Biochemist: The target is the Holliday junction resolvase RuvC from Azorhizobium caulinodans: MTNGMIRIIGLDPGLRRTGWGVIEAQGTRLTYVACGTILPPENAPMAERLAELHRGLAEVLARHAPDEAAVEETFVNMNPSSTLKLGQARGVVMLAPAQAGLSVAEYAPLLVKKTVVGAGRAEKAQIRMMIGVLLPKATPQTEDAADALAVAVTHAHHRGPAALRRAAL

The starting nanobody, numbered sequentially rather than by an antibody scheme, is: EVQLLESGGGEVQPGGSLRLSCAASGFIFSRVYMSWYRQAPGKQREWVSTIDFGGDTFYAESVKGRFTISRDNAKNTLYLQMSSLRAEDTAVYYCATRLRSEQLRGGPEGDYWGQGTLVTVKP

In silico complex, binder last:
Amino acid sequence: MTNGMIRIIGLDPGLRRTGWGVIEAQGTRLTYVACGTILPPENAPMAERLAELHRGLAEVLARHAPDEAAVEETFVNMNPSSTLKLGQARGVVMLAPAQAGLSVAEYAPLLVKKTVVGAGRAEKAQIRMMIGVLLPKATPQTEDAADALAVAVTHAHHRGPAALRRAAL
Amino acid sequence: EVQLLESGGGEVQPGGSLRLSCAASGFIFSRVYMSWYRQAPGKQREWVSTIDFGGDTFYAESVKGRFTISRDNAKNTLYLQMSSLRAEDTAVYYCATRLRSEQLRGGPEGDYWGQGTLVTVKP
């Protein structure tokens, strides 16, 4: 019964706000563990902001000890400057769990929305509401944390032997 | 078999110091993070501190500046140096880790806990 339980961290990258959410999955049963947001200082140089993002993620990983990580693909059609900054933040978000020895899976936003809401077009409020249904004990304080929990739920539903093998390489 | 054996608990006066130890065996100690948790009577178990395999340390806000976590990989031992102890630090302290298959020689993956050591800070 206790074998086959895994702890998943879901991550919603952002330079100003990075959401994280931790759940446990055992078969089809999902249990809320924790969630939150990392807020690197806005008034610091980019390198220091990225270092603080990494440090905050390292602390979350150390505290909650997840087995697998999942990150939302955030390739959004934005102006070039915003896209570059998000890419820098995303690089750190991928690096931290990899340094902790975790497999890191990526999920398209469409798949996250379909998994959680049942529709590919979903507002953030719908995602937050469905997180409350799927994870009754979850109390995300921000949309970023709710989105990160949604990524973790998506991973729980879509993880399989092939995905785990690819992520472990 | 995985074992985590805490020691060093006892009674102290407010402002005093204690050093907890956790002797570990049955897994590759140098490749895991190690944590301390505590549980006061009537309260939920709470995270205190973690040290990763690279030696980086992390602390709960309530203990920052007063507690120092360390590890000795040659002795497979985790430490918690506690100073400036307060009554609210009274709890059973647990050594813990989470193990994956690459750190084990067989047996289940998951959380492993010691039996705990009692720390009592007299009012």
């Amino acid at each position: 019964m206790t074998n086959g339980m895994i702890r998943i961290i879901g991550l919603d990258p952002g330079l100003r706000r990075t959401g994280w959410g931790v759940i446990e999955a055992q078969g089809t049963r999902l249990t809320y563990v924790a969630c939150g947001t990392i807020l690197p200082p806005e008034n610091a140089p980019m390198a220091e902001r990225l270092a603080e993002l990494h440090r905050g993620l390292a602390e979350v990983l150390a505290r909650h000890a997840p087995d697998e990580a999942a990150v939302e693909e955030t390739f959004v059609n934005m102006n070039p400057s915003s896209t570059l900054k998000l890419g820098q933040a995303r690089g750190v978000v991928m690096l931290a769990p990899a340094q902790a020895g975790l497999s890191v899976a990526e999920y398209a936003p469409l798949l996250v929305k379909k998994t959680v809401v049942g529709a590919g077009r979903a507002e953030k409020a719908q995602i937050r509401m469905m997180i409350g249904v799927l994870l009754p004990k979850a109390t995300p304080q921000t949309e970023d944390a709710a989105d990160a929990l949604a990524v973790a739920v998506t991973h729980a539903h879509h993880r399989g032997p092939a995905a785990l093998r690819r992520a472990a390489l | 078999e995985v074992q985590l054996l805490e020691s060093g608990g006892g009674e102290v006066q407010p402002g005093g110091s204690l050093r907890l130890s956790c002797a570990a065996s049955g897994f590759i100690f140098s490749r895991v993070y190690m944590s301390w948790y505590r549980q006061a009577p009537g309260k939920q178990r709470e995270w205190v501190s973690t040290i990763d395999f690279g030696g980086d340390t992390f602390y709960a806000e309530s203990v920052k500046g007063r507690f120092t976590i360390s590890r000795d990989n040659a002795k497979n031992t985790l430490y918690l140096q506690m100073s400036s102890l307060r009554a609210e630090d009274t709890a059973v302290y647990y050594c813990a880790t989470r193990l994956r298959s690459e750190q084990l020689r067989g047996g289940p993956e998951g959380d492993y806990w010691g039996q705990g050591t009692l720390v009592t800070v007299k009012p």

How does it sit?

Structural biologist: Its framework Trp47 and CDR2 residues Thr50 and Phe58 lie against a target helix bearing Ala58, Glu59, Ala62 and Arg63. In CDR3, Arg98 and Asp111 form salt bridges with target Asp67 and Arg7, respectively. All structures and binding outcomes here are computed, not measured.

Biochemist: The first candidate changes CDR3's Ser101 and Glu109, neither in steady contact with the target. How would Ser101Arg with Glu109Pro affect the bound state?

Structural biologist: It is predicted to be stabilised, making this the running best. Arg101 makes no lasting contact and Pro109 only grazes target Thr2. Proline may stiffen the loop, but the two effects cannot be separated.

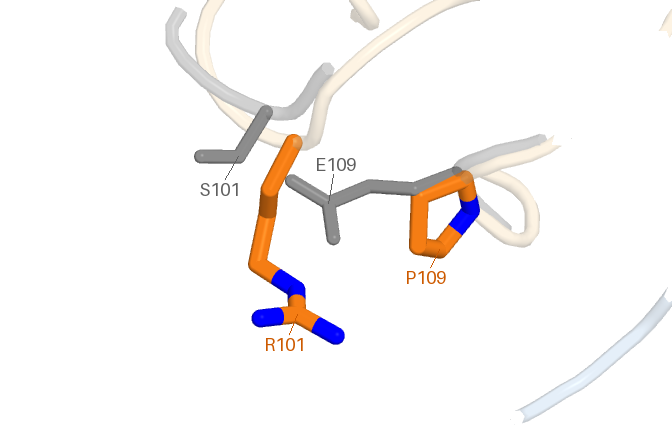
Ser101Arg and Glu109Pro, with old side chains gray and new ones orange; target residues, blue elsewhere, are too distant to appear. The close-ups each come from a single predicted structure, whose polar contacts are dashed; the text goes by what most predictions agree on, which may be fewer bonds.

Biochemist: Thr50 touches target Ala62 and hydrogen-bonds to its backbone, while Arg98 contacts target Met5, Arg7, Ala65 and Asp67. Is the Thr50Met, Arg98Trp variant stronger or weaker than the running best?

Structural biologist: Much weaker, by prediction, with no reliable pose. Losing both threonine's hydroxyl and arginine's charge could explain that.

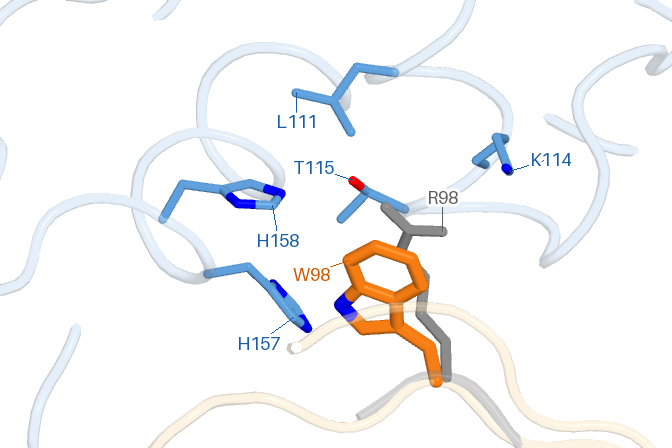
Arg98Trp near target Lys114 and His157, with the old binder overlaid on the new pose.

Biochemist: CDR1's Tyr33 rests on target Ala62, and Phe58 on target Ala58, Glu59 and Ala62. Which way, if any, would Tyr33Leu with Phe58Tyr move binding?

Structural biologist: Predicted binding stays put, as does the running best. Leu33 brushes target Leu61 and Ala62, while Tyr58 keeps the helix contacts, probably because the ring is preserved.

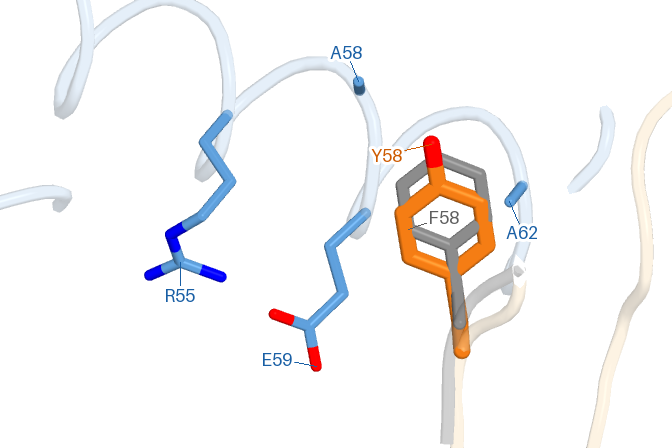
Phe58Tyr beside target Arg55, Ala58, Glu59 and Ala62.

Biochemist: Tyr33 and Thr50 both meet target Ala62. Does Tyr33Met with Thr50Asp impair binding?

Structural biologist: Yes, severely in the prediction, which finds no convincing pose. A carboxylate may be costly to bury against alanine, though the lost ring could also matter.

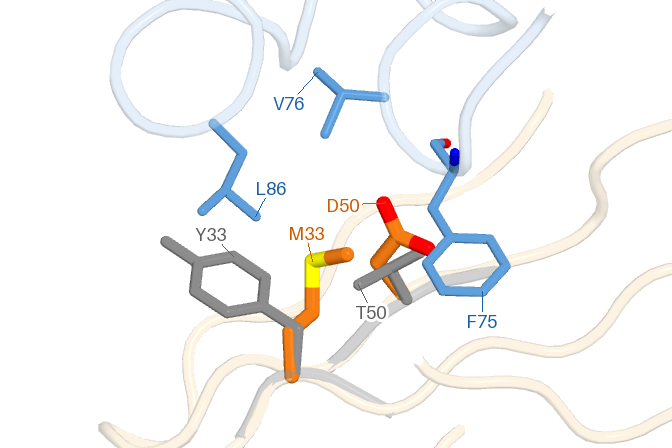
Tyr33Met and Thr50Asp near target Phe75, Val76 and Leu86, with the old binder superimposed.

Biochemist: Thr50 bonds to target Ala62, and Asp111 pairs with target Arg7. Would the Thr50Tyr, Asp111Gln variant bind less well than the running best?

Structural biologist: Yes, far less well as modelled, and its placement is uncertain. Tyrosine may crowd the helix, and neutral glutamine cannot form the salt bridge.

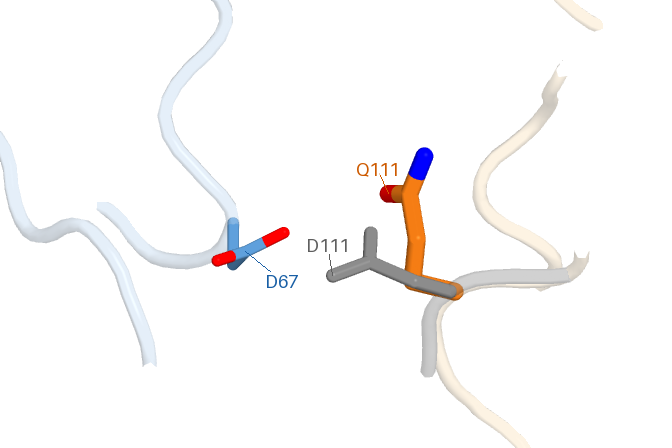
Asp111Gln near target Asp67, with the old binder superimposed.

Biochemist: Arg98 pairs with target Asp67 and bonds to the backbone of target Met5; Pro109 skims target Thr2. What would Arg98Ile with Pro109Thr do to the bound state?

Structural biologist: It is predicted to be greatly destabilised, without a dependable pose. Isoleucine can make neither polar interaction, and removing proline may loosen the loop.

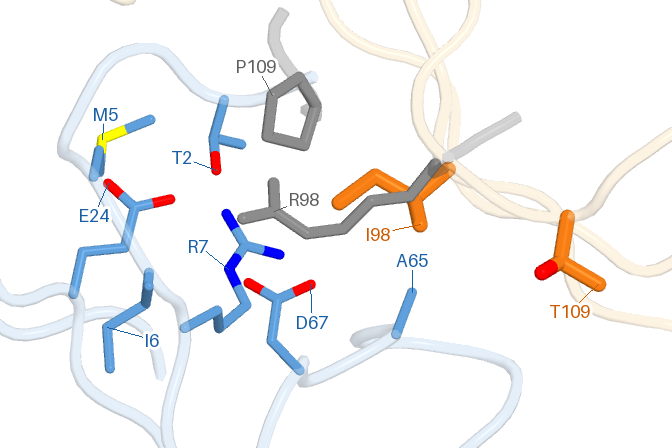
Arg98Ile and Pro109Thr with target Thr2, Met5, Arg7 and Asp67.

Biochemist: Phe58 covers the target helix, and Arg98 reaches target Asp67. Does Phe58Glu with Arg98Trp make a stronger or weaker binder?

Structural biologist: A far weaker one is expected, and no trustworthy pose emerges. Glutamate might repel target Glu59, while tryptophan again removes the salt bridge.

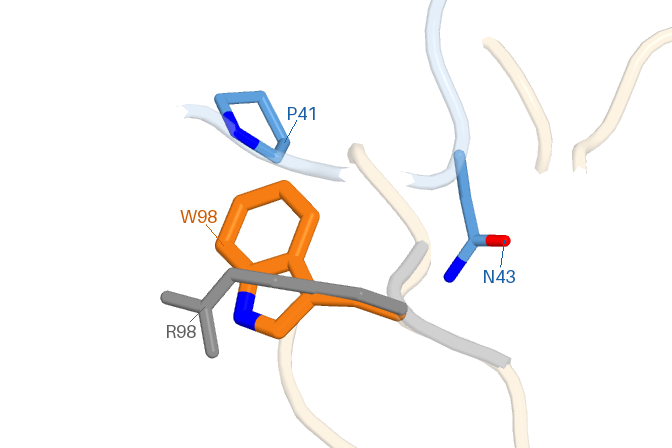
Arg98Trp near target Pro41 and Asn43, with the old binder superimposed.

Biochemist: With Phe58 on that helix and Asp111 at target Arg7, where would Phe58Leu plus Asp111Glu move binding?

Structural biologist: Sharply downward in the calculation, leaving the pose unresolved. Both mutations look conservative, so a flat ring, the acid's exact reach, or both may matter.

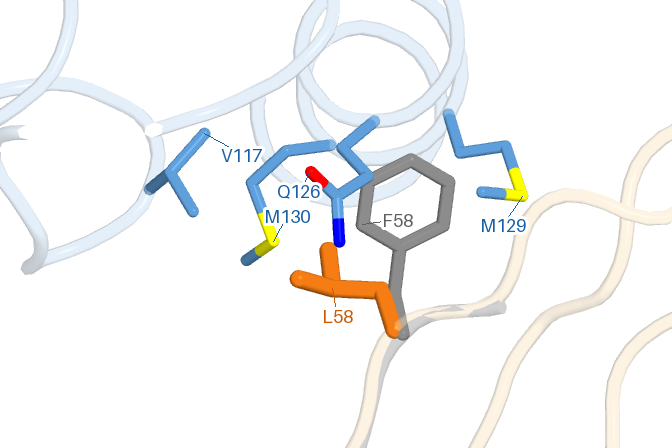
Phe58Leu near target Val117, Met129 and Met130, with the old binder superimposed.

Biochemist: CDR2's Asp56 has no steady partner, unlike Phe58 on the helix. Does Asp56Asn with Phe58His impair binding?

Structural biologist: No, predicted binding improves, and both join the running best. Asn56 remains unengaged and His58 touches the same helix residues, so the contacts don't explain the gain.

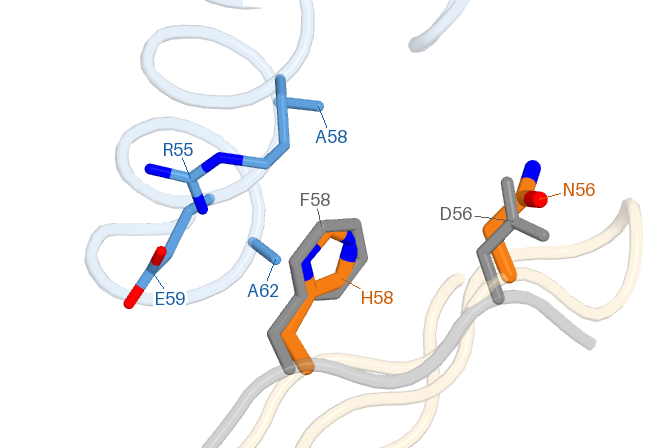
Phe58His and Asp56Asn with target Arg55, Ala58, Glu59 and Ala62.

Biochemist: CDR1's Arg31 lacks a lasting contact, and His58 now lies on the helix. Would the Arg31Ser, His58Phe variant bind less well?

Structural biologist: No, about as well by prediction, so the running best stands. Phe58 keeps the helix contacts, suggesting either ring fits. Asp111 and Tyr112 gain contacts at the target's N-terminus, while Tyr33 loses one with target Ala100.

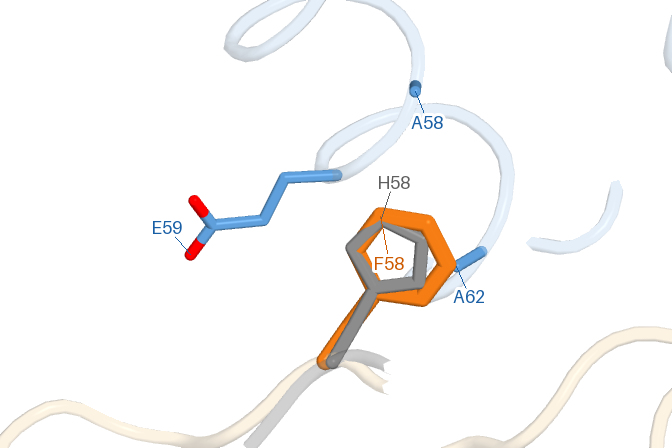
His58Phe against target Ala58, Glu59 and Ala62.

Biochemist: Neither Asp52 nor Asn56 in CDR2 steadily touches the target. How would you characterise the impact of Asp52Thr with Asn56Asp?

Structural biologist: The modelled bound state is stabilised, and both are carried forward. Neither new residue gains a steady contact. Moving the negative charge along the loop might help, but that is conjecture.

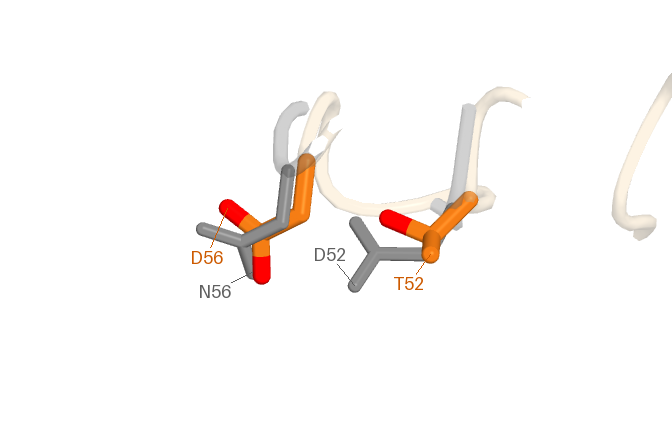
Asp52Thr and Asn56Asp, with no target residue close enough to draw.

Biochemist: Tyr33 rests on target Ala62 and Ala100, and His58 on its usual helix patch. Is the Tyr33Pro, His58Tyr variant stronger or weaker?

Structural biologist: Weaker, as computed. The pose shifts: Tyr58 keeps the patch, but Pro33 disengages, Phe53 leaves target Ala100, and Arg98 loses packing against target Asp67. Pro109 gains a backbone hydrogen bond to target Gly4, and binder Lys64 nears the like-charged target Arg55. Losing Tyr33's broad ring is a plausible cause.

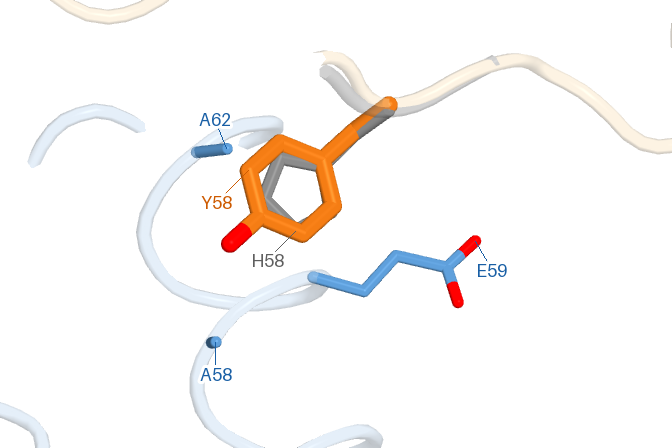
His58Tyr beside target Ala58, Glu59 and Ala62.

Biochemist: Starting from those same Tyr33 and His58 contacts, which way would Tyr33Leu with His58Tyr move binding?

Structural biologist: Downward, in the prediction. Tyr58 holds the helix and Leu33 meets target Ala65, but Thr50's hydrogen bond, Phe53's contact with target Ala100 and Arg98's packing against target Asp67 disappear. New links from Arg98 to target Glu24 and Asp111 to target Asn3 apparently don't compensate. Leu33 and Tyr58 are tolerated in an earlier candidate, so their cost seems to depend on the surrounding sequence.

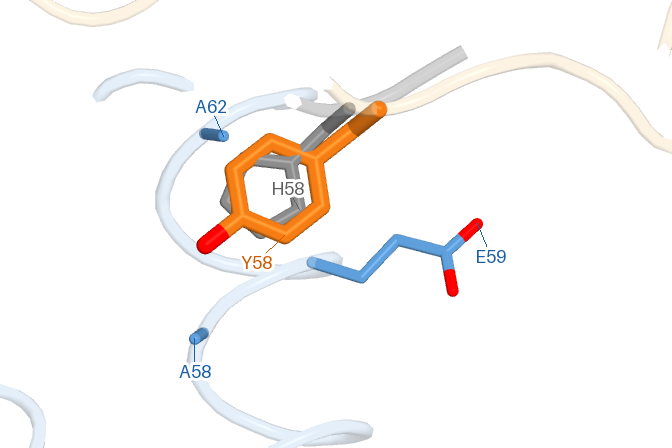
His58Tyr with target Ala58, Glu59 and Ala62.

Biochemist: Arg31 has no steady partner, and His58 sits on the helix. Does Arg31Ala with His58Tyr impair binding?

Structural biologist: No, predicted binding is left intact, and the running best is unchanged. Tyr58 keeps the helix contacts; among other shifts, Arg101 reaches target Leu169 and Arg98 loses packing against target Asp67. This points to Tyr33's replacement as the likelier cause of the previous two declines.

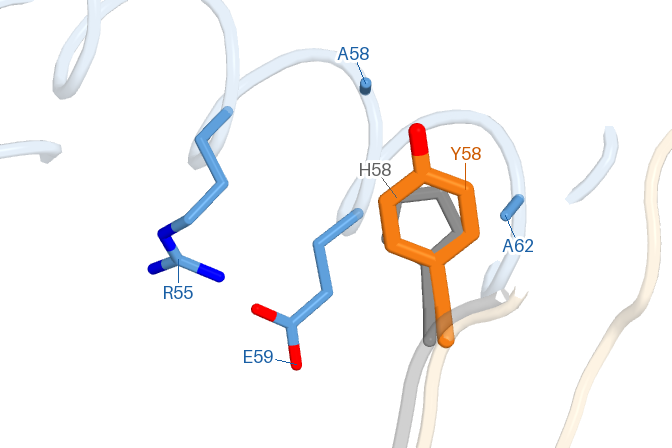
His58Tyr near target Arg55, Ala58, Glu59 and Ala62.

Biochemist: Thr50 bonds to target Ala62, while the binder's Tyr59 just brushes target Glu59. Would the Thr50Trp, Tyr59His variant bind less well?

Structural biologist: Yes, far less well by prediction, with no credible pose. Tryptophan is probably too bulky for threonine's place, though His59 may contribute.

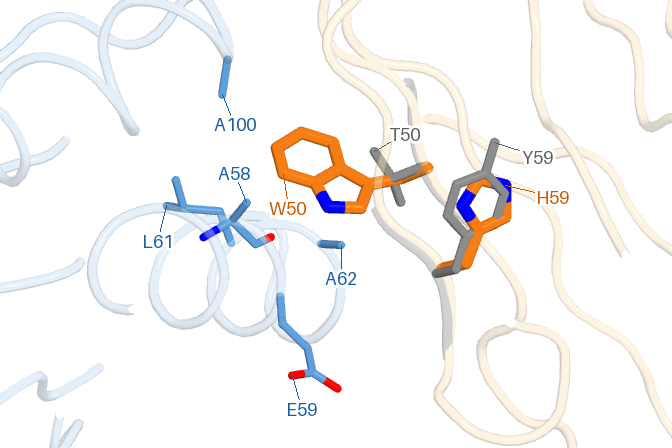
Thr50Trp and Tyr59His near target Glu59, Ala62 and Ala100, with the old binder superimposed.

Biochemist: CDR2's Phe53 leans on target Ala100, and Asp111 pairs with target Arg7. How would Phe53Leu with Asp111Phe affect the bound state?

Structural biologist: It is strongly destabilised in the model. Leu53 only grazes target Gln99, and Phe111 lies against target Arg7 and Ala65. Arg98 gains bonds to target Glu24 and Ala65, and Trp113 meets target Met1, but these seemingly cannot replace the lost charge pair and aromatic packing.

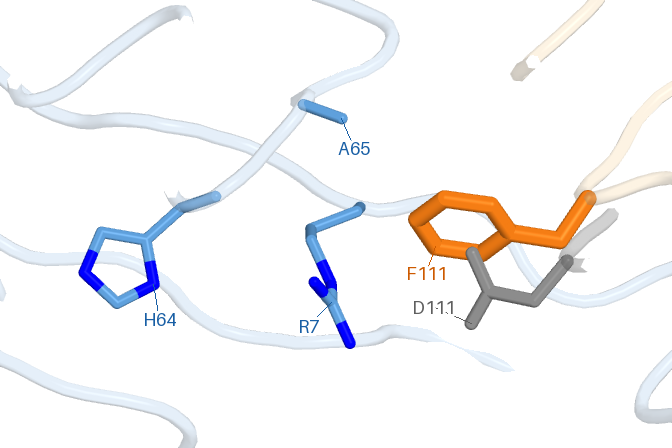
Asp111Phe beside target Arg7, His64 and Ala65.

Biochemist: Which design comes out best overall?

Structural biologist: The one carrying Asp52Thr, Phe58His, Ser101Arg and Glu109Pro, with position 56 back to aspartate. It is predicted to bind far better than the start, with a confidently modelled interface: EVQLLESGGGEVQPGGSLRLSCAASGFIFSRVYMSWYRQAPGKQREWVSTITFGGDTHYAESVKGRFTISRDNAKNTLYLQMSSLRAEDTAVYYCATRLRREQLRGGPPGDYWGQGTLVTVKP

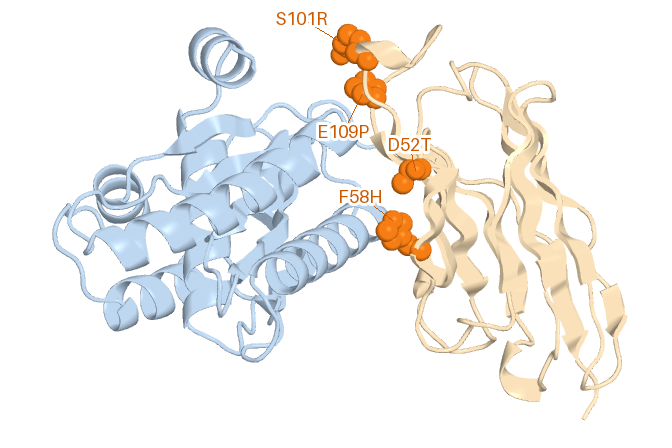
The final complex, with the target pale blue, the binder pale orange and side chains that differ from the start as orange spheres.

Biochemist: What does this target want from a binder?

Structural biologist: The predictions favour rings over its small alanine side chains: Tyr33 on target Ala62 and Ala100, Phe53 on target Ala100, and histidine, phenylalanine or tyrosine at binder position 58 along the helix. They also favour small, hydrogen-bonding Thr50 at target Ala62, and complementary charges, Arg98 for target Asp67 and Asp111 for target Arg7. Trp47, Pro108 and Tyr112 add packing against target Arg63, Asn3 and Met1, respectively.

They disfavour larger or charged residues at binder position 50, hydrophobic replacements for Arg98, changes to Asp111, and generally the loss of those rings. Because the mutations come in pairs, each preference is an inference. Every predicted gain includes changes at positions without steady contacts, so the predictions favour preserving the central chemistry while varying the loops around it.